Designing an antibody Fv against FliT

A glutamate at the end of a helix was the most distinctive residue of this site on FliT, a flagellar protein from Burkholderiaceae: both chains of the starting antibody Fv converged on it.

Target sequence: MNSRELAASLLTLSLSIERAALEADWLEAARLGEERSPLLMLLTADADDETRDIARRIQAINESVLTMAAIGKDELQTEYRVAMSRTNATKEYHRIAML

Starting Fv: VH: EVQLQESGPGLVQPSQSLSITCTVSGFSLSSYIVHWVRQSPGKGLEWLGVIYINGVTEYNAAFISRLSISKDNSKSQVFFKMNSLQTNDTAIYFCVRGRGRGNTMGYWGQGTLVTVSA VL: DVLMTQTPLSLPVSLGDQASISCRSSQTFLDEYSYTVLEWYLQKPGQSPKLLIYKVSNRFSGVPDRFSGSGSGTDFTLKISRVEAADLGVYYCFQRTFKTKTFGGGTKLEIK

Co-folded model of the target and the binder:
Amino acid sequence: MNSRELAASLLTLSLSIERAALEADWLEAARLGEERSPLLMLLTADADDETRDIARRIQAINESVLTMAAIGKDELQTEYRVAMSRTNATKEYHRIAML
Amino acid sequence: EVQLQESGPGLVQPSQSLSITCTVSGFSLSSYIVHWVRQSPGKGLEWLGVIYINGVTEYNAAFISRLSISKDNSKSQVFFKMNSLQTNDTAIYFCVRGRGRGNTMGYWGQGTLVTVSA
Amino acid sequence: DVLMTQTPLSLPVSLGDQASISCRSSQTFLDEYSYTVLEWYLQKPGQSPKLLIYKVSNRFSGVPDRFSGSGSGTDFTLKISRVEAADLGVYYCFQRTFKTKTFGGGTKLEIK
């Protein structure tokens, strides 16, 4: 899988996570996040401009999802926010967006 | 206990607007989504639209030009407005609680009959 | 557009019989995120529809295990292993993608 194919897959998964959050399906959002994480680790520092643009779009999606998780006090929304804050996931997406 | 209650006008004249309020209890609109569905003799059950937890909406393409859904989380109310009613819009209108694909449309209101008559 | 065709339109049974209701879509349906959402509802006279089965085969809370759903692609089936009087009414299938959401026309389960 080349860098552009990897970035496209990551964007597709990120859009799926956002859809799951819109529908308040936080268990599915978490499952898709677990599916996405290994693919993120395959991105390299030598990404081209198109790949960096996709990373910025993914970061914006991640911020949208976290905002939705913050709207309510439901246990699933809270667990999602806690899981995201305890990992390097937010930092890793931000790092890639800034490449 | 999860409950949804629709309150509508009953009778509407053609070309007028329909407004229905769905009042919910037993759950928060900040954590669940609300669908609108209607049922008529001519077309059976029709999905009309949904409002998501962040207030984003999606509508059935056949209704998008005349349908508006909004909500007030603090009042536990969802508002349904449909313009330019015709006699074939006569139906029972339901608000329905949803949560993701695995829990979509699990709890329905009793429905409110709206009759469109000249 | 995804059209959902239910058969039969009417299904007369004796209490205790097994019943099988078919729902066929005009095309394979996946949302843009590769989800298939196929649900079954029962509407009894004078009542709102009630969810029985979601995600093709999962029973909703409180639904007896005599109800089972199956299928893939364009063909889906609801089975009732032993029909009881409380099971009589109209059954609807429903597909949901991010772009389309469509009910079947209904199947009336009634006593012979």

Numbering runs sequentially along each chain rather than following an antibody scheme. Binder residues are marked VH or VL, and unmarked residues belong to the target. All structures and binding effects were computed, not measured.

In the starting model, that glutamate, Glu23, formed a salt bridge with VL Arg96 and lay against VH Ile33 and VH Tyr52. One helical turn away, Arg19 paired with VH Glu58, hydrogen-bonded to VH Tyr52 and rested on VL Phe98. VH CDR-H1 and CDR-H2 also reached a second stretch of the target, from Met68 to Gln77. Each candidate was compared with the parent sequence, meaning the best design up to that point.

Candidate 1. After VH S30T, N54S and G100L, predicted affinity was greatly reduced. In the parent, VH Ser30 met Ile71 and Gln77, VH Asn54 lay against Met68, and VH Gly100 made a backbone hydrogen bond with Glu23. The candidate could not be placed reliably, so no substitution could be singled out. The parent was kept.

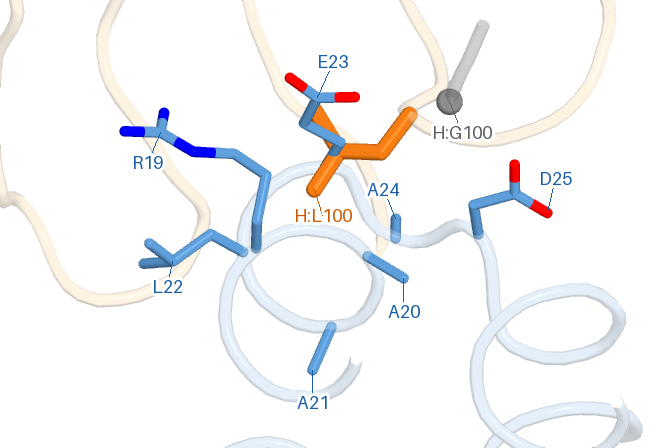
VH G100L overlaid on the parent pose near Glu23, Ala24 and Asp25, with the old side chain gray, the new one orange and target residues blue. The close-ups each come from a single predicted structure, whose polar contacts are dashed; the text counts only contacts that most of the models share.

Candidate 2. Carrying VH I53S, VH R99S and VL Y35F, the binder was predicted to bind far worse than the parent. VH Ile53 had covered Met68, VH Arg99 had paired with Asp74 and held Ala24, and VL Tyr35 had only grazed Glu28 and Leu32. No trustworthy pose emerged, but trading both a hydrophobic contact and a charge pair for small serines was plausibly costly. The parent stayed.

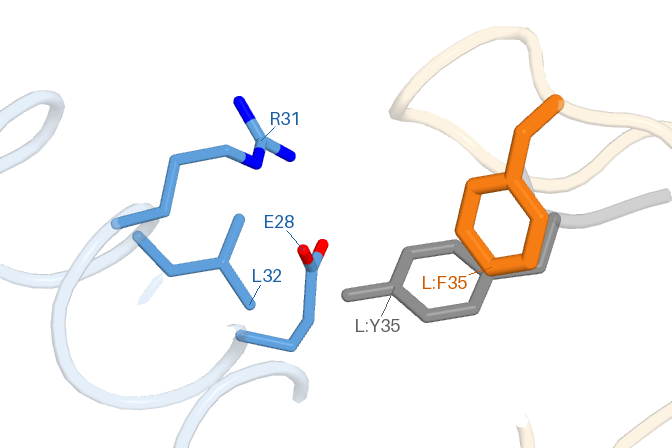
VL Y35F overlaid on the parent pose beside Glu28, Arg31 and Leu32.

Candidate 3. With VH I53V and V56T introduced, computed affinity held roughly steady. VH Val53, one carbon shorter than isoleucine, rested on Ala24 instead of Met68. VH Thr56 brushed Leu22, where valine had made no lasting contact. One small nonpolar contact apparently substituted for another, and neither change was retained.

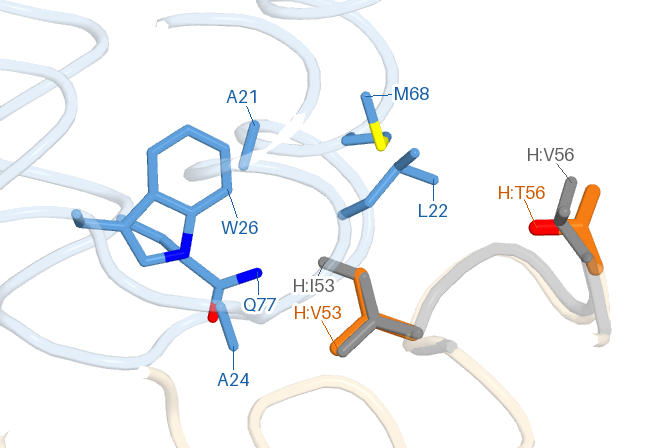
VH I53V and V56T with Leu22, Ala24 and Met68.

Candidate 4. The VH S30T, G100R variant was improved in predicted binding. VH Thr30 preserved serine's contact with Ile71 and its backbone hydrogen bond to Gln77. VH Arg100 gave up glycine's bond to Glu23 but took over the Asp74 salt bridge from VH Arg99 and lay against Leu76. Arginine suits such a spot, offering a charged tip for the acid and an aliphatic stem for the leucine. VH Arg101 also gained Leu27, while VH Arg99 stopped packing on Ala24 and VL Tyr33 left Leu15. The CDR-H3 rearrangement seemed the likelier cause, though the substitutions were not separated. This became the parent sequence.

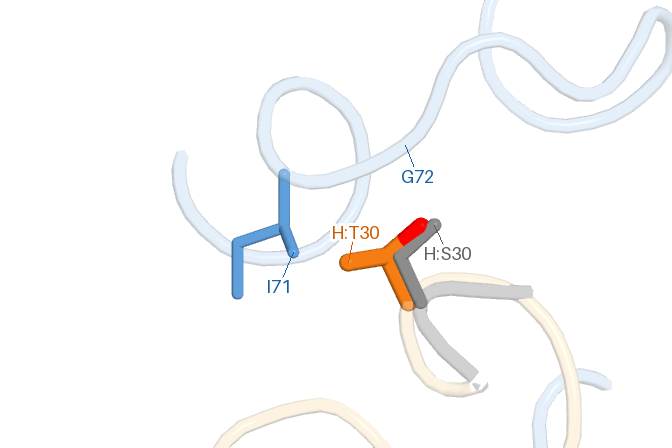
VH S30T beside Ile71 and Gly72.

Candidate 5. For VH I33V, VH G106V and VL Y33I, the model indicated severely impaired binding. VH Ile33 had rested on Glu23 and VL Tyr33 on Ala20, while VH Gly106 had no regular target contact. Valine in place of glycine can distort a loop without touching the target, but with no dependable pose this remained conjecture. The parent was kept.

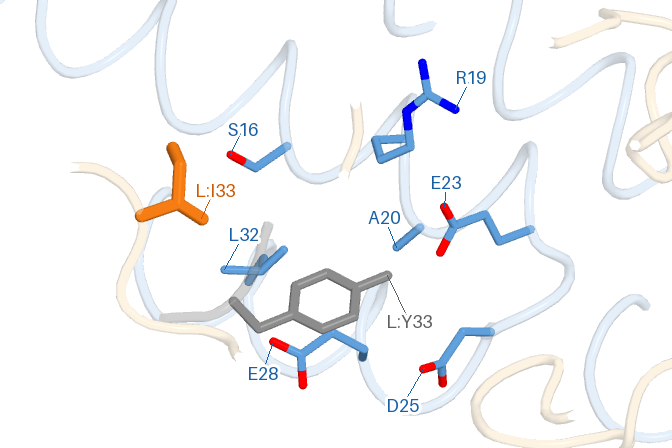
VL Y33I overlaid on the parent pose near Ser16, Arg19 and Ala20.

Candidate 6. Predicted affinity after VH R100M, VL E32D and VL F98Y was sharply reduced. No reliable pose was found. Methionine could not reproduce the salt bridge from VH Arg100 to Asp74, and both VL substitutions altered side chains that had lain against Arg19. Either disturbance could have mattered, and the parent stayed.

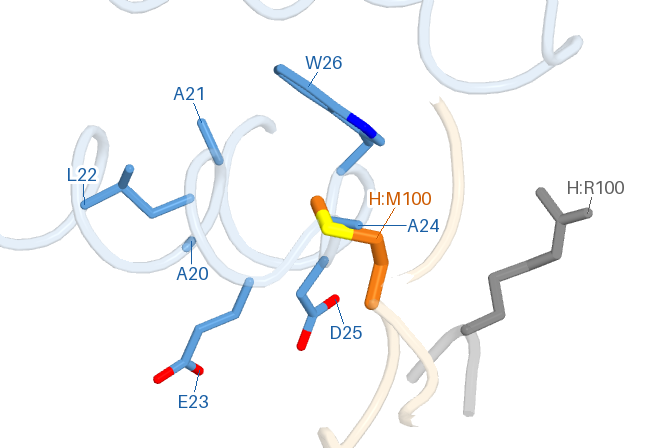
VH R100M overlaid on the parent pose near Glu23, Ala24 and Asp25.

Candidate 7. Carrying VH V56T and VL Y33I, the binder was expected to bind much like the parent. VH Thr56 skimmed Leu22 just as valine had, and VL Ile33 met Ser16 where tyrosine had met Ala20. The aromatic ring thus seemed dispensable, making VL Y33I an unlikely sole cause of the loss in candidate 5. Neither substitution was retained.

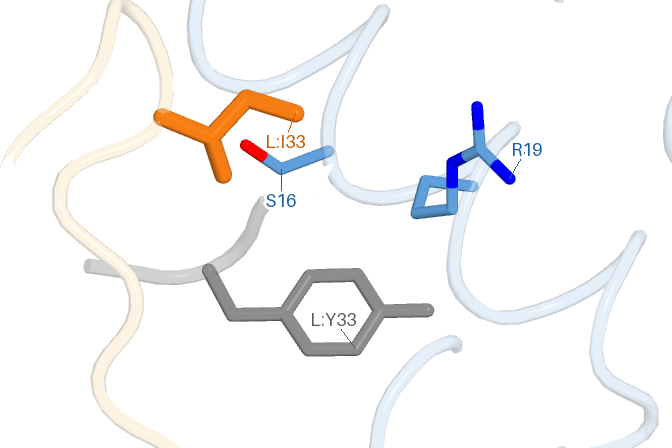
VL Y33I near Ser16 and Arg19, with the parent overlaid on the new pose.

Candidate 8. With VH Y32L, I33V and V56T introduced, modelled affinity rose. VH Leu32 lightly touched Ala24, whereas tyrosine had made no consistent contact. VH Val33 still rested on Glu23, and VH Thr56 still skimmed Leu22. Such small contact changes did not explain the gain, although the earlier neutral results with VH V56T pointed toward the CDR-H1 pair. All three substitutions entered the parent sequence.

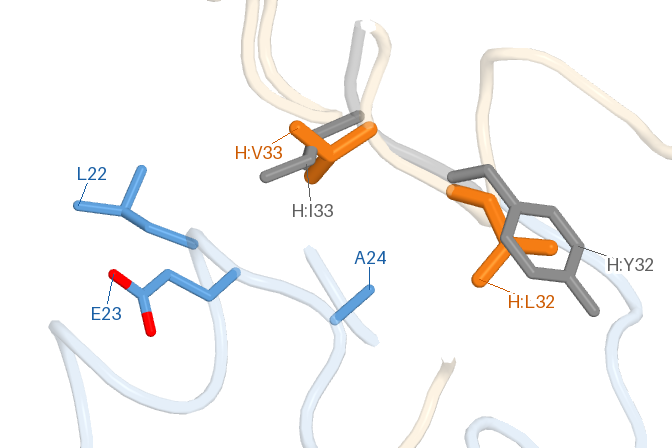
VH I33V and Y32L with Leu22, Glu23 and Ala24.

Candidate 9. In predicted binding, the VH V33I, R100G, G102H variant was heavily impaired. VH Ile33 kept the Glu23 contact, but VH Gly100 merely grazed Ala24, forfeiting arginine's hold on Asp74 and Leu76. VH His102 lost the backbone hydrogen bond that glycine had made to Asp25. CDR-H3 had therefore released both acids, a likely reason for the drop. The parent was kept.

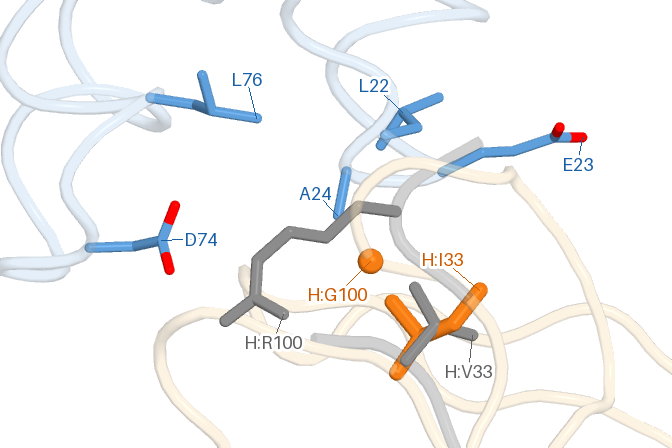
VH R100G and V33I with Glu23, Ala24, Asp74 and Leu76.

Candidate 10. The calculation for VH I53L, N54L and N103Y gave much weaker binding. In the parent, VH Ile53 covered Met68 and Ile71, VH Asn54 adjoined Met68, and VH Asn103 lay against Glu23. Differently shaped or bulkier side chains may have crowded these surfaces, but the pose was too uncertain to tell. The parent stayed.

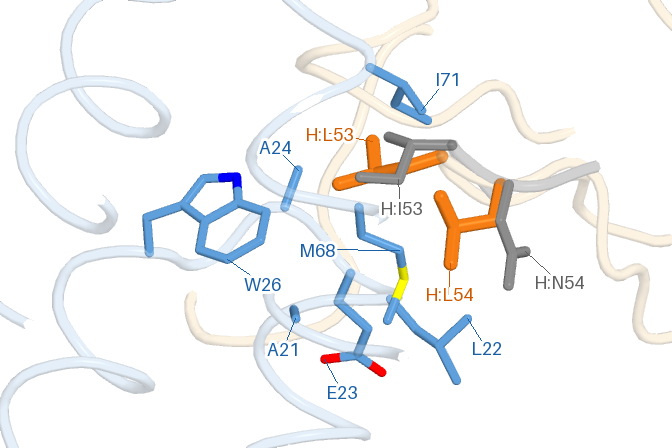
VH I53L and N54L overlaid on the parent pose near Leu22, Met68 and Ile71.

Candidate 11. Predicted affinity after VL Y33I and S34G was essentially unchanged. VL Tyr33, by now only brushing Thr12 and Ser16, gave way to an isoleucine resting on Leu32. VL position 34 made no persistent contact either way, and VL Glu32 gained a salt bridge with Arg19. The added contacts brought no net benefit, so the parent was kept.

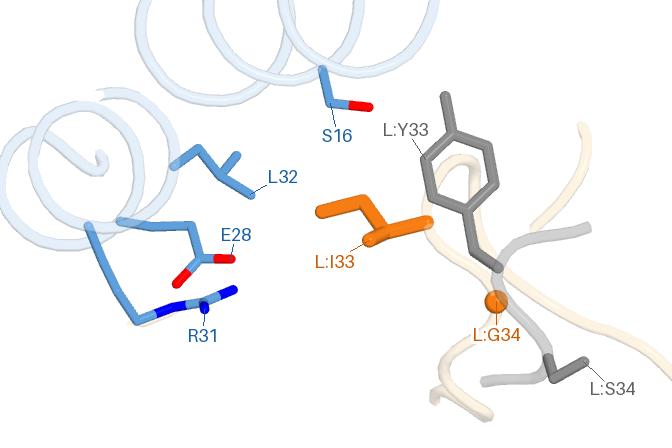
VL Y33I and S34G near Ser16, Glu28 and Leu32, with the parent overlaid on the new pose.

Candidate 12. Carrying VH Y52L and VL Y33W, the binder was predicted to bind about as well as the parent. VH Leu52 kept tyrosine's contacts with Leu22 and Glu23 but lacked a hydroxyl to bond with Arg19. VL Trp33 spread across Ala20, Glu28 and Leu32. VH Ile53 and VH Asn54 closed on Leu22, the former adding a backbone hydrogen bond. Gains and losses may have cancelled, and the parent stayed.

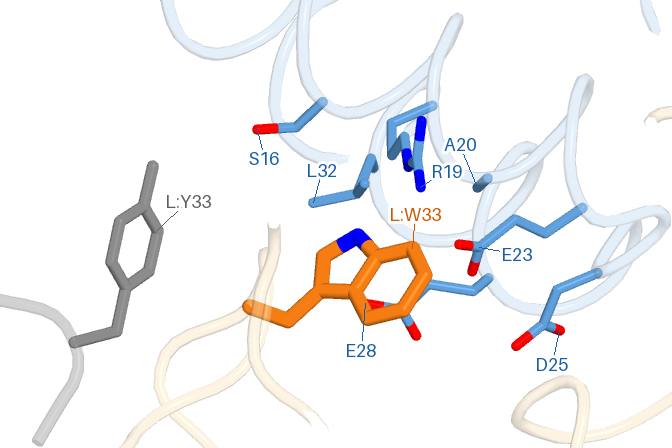
VL Y33W near Ala20, Glu28 and Leu32, with the parent overlaid on the new pose.

Candidate 13. With VH S31N, R101Q and G102S introduced, computed affinity fell steeply. VH Ser31 had lain against Asp74 and hydrogen-bonded to Gln77, whereas asparagine only skimmed that region. VH Gln101 left Leu27 for Asp74 and Leu76, and VH Ser102 lost the backbone bond to Asp25. The VH Thr30 bond to Gln77 disappeared, as did packing of VH Ile53 on Met68 and VH Arg100 on Leu76. A new salt bridge from VL Lys55 to Asp25 apparently could not offset this widespread loosening. The parent was kept.

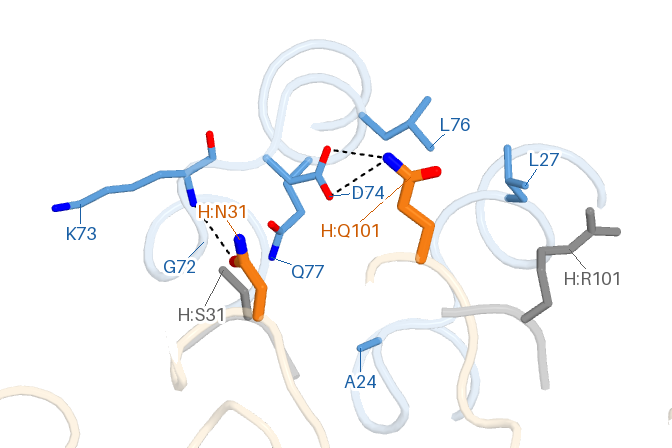
VH S31N and R101Q with Leu27, Asp74, Leu76 and Gln77.

Candidate 14. The VH T30S, R100G variant was impaired in predicted binding. VH Ser30 kept Ile71 but lost the bond to Gln77, and VH Gly100 lost the Asp74 salt bridge, only grazing Ala24 and Leu76. VH Tyr52 gained a hydrogen bond to Glu23, VH Thr104 replaced VH Asn103 against that residue, and VL Tyr33 bonded to Ser16. This reversal of candidate 4 supported the value of its pair of substitutions, which stayed in the parent.

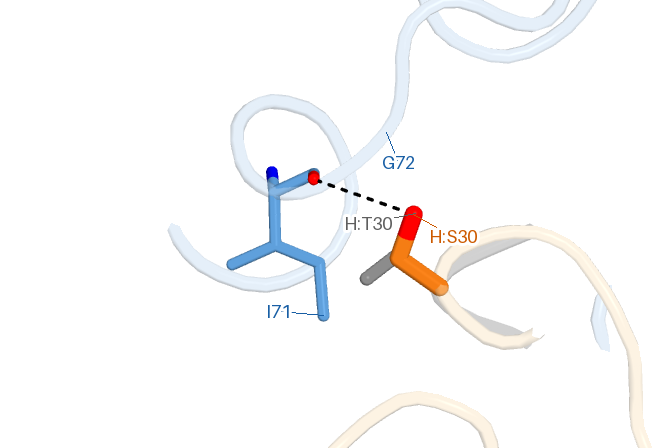
VH T30S beside Ile71 and Gly72.

Candidate 15. For VH I53W, R101V and G102N, the model reported drastically impaired binding. No credible pose remained. Tryptophan may have been too large for the place VH Ile53 occupied against Met68 and Ile71, but the CDR-H3 residues meeting Leu27 and Asp25 had changed too. The parent was kept.

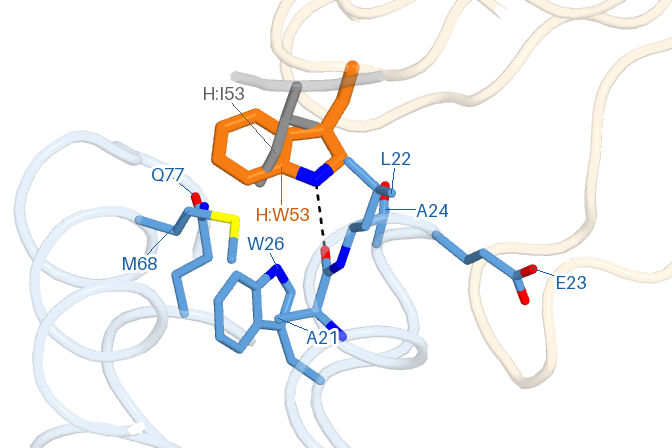
VH I53W overlaid on the parent pose near Leu22, Trp26 and Met68.

Candidate 16. Predicted affinity after VH L32A, R101L and G102K was reduced. VH Ala32 brushed Ala24 as leucine had, and VH Leu101 preserved the Leu27 contact. VH Lys102 lost glycine's backbone bond to Asp25 and found no stable partner, despite its complementary charge. Every replacement of VH Gly102 had accompanied a loss, suggesting a need for glycine's backbone freedom, though none was tested alone. The parent stayed.

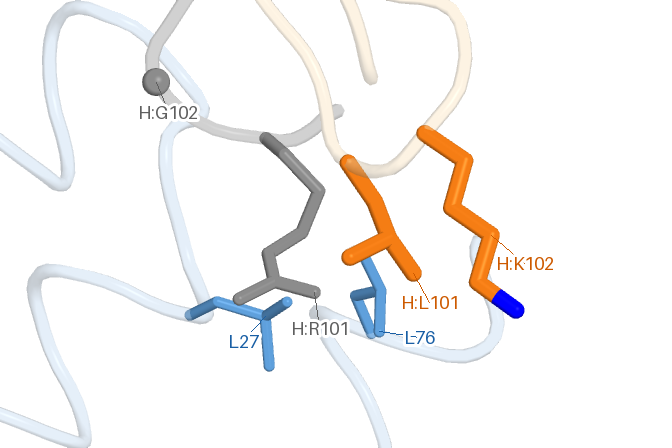
VH R101L and G102K near Leu27 and Leu76, with the parent overlaid on the new pose.

Candidate 8 was the best design overall, carrying VH S30T, Y32L, I33V, V56T and G100R with VL unchanged. It was predicted to bind far better than the starting Fv, with moderate confidence in the modelled interface.

Final Fv: VH: EVQLQESGPGLVQPSQSLSITCTVSGFSLTSLVVHWVRQSPGKGLEWLGVIYINGTTEYNAAFISRLSISKDNSKSQVFFKMNSLQTNDTAIYFCVRGRRRGNTMGYWGQGTLVTVSA VL: DVLMTQTPLSLPVSLGDQASISCRSSQTFLDEYSYTVLEWYLQKPGQSPKLLIYKVSNRFSGVPDRFSGSGSGTDFTLKISRVEAADLGVYYCFQRTFKTKTFGGGTKLEIK

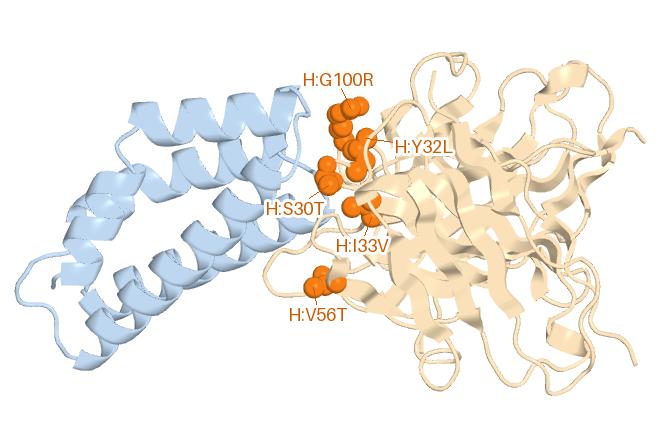
The final complex, with the target pale blue, the binder pale orange and side chains differing from the start as orange spheres.

The predictions favored a binder that gripped both stretches of the site, chiefly through VH. In CDR-H3, they favored VH Arg100 spanning Asp74 and Leu76, a side chain with a long nonpolar portion at VH 101 against Leu27, and VH Gly102 bonding to Asp25. Small hydroxyl residues, VH Thr30 and VH Ser31, suited Ile71, Asp74 and Gln77, while a branched aliphatic residue at VH 53, beside VH Asn54, suited Met68. Glu23 was covered by VH Val33, VH Tyr52 and VH Asn103, and Arg19 was met by an acid at VH 58 and a ring at VL 98.

VL 33 and VH 56 appeared tolerant, and extra contacts there brought no evident gain. The changes to avoid, with the caution that all were tested in combinations, were leaving Asp74 without a positive partner, replacing VH Gly102, loosening the bonds to Gln77, and putting a very bulky or small polar side chain at VH 53.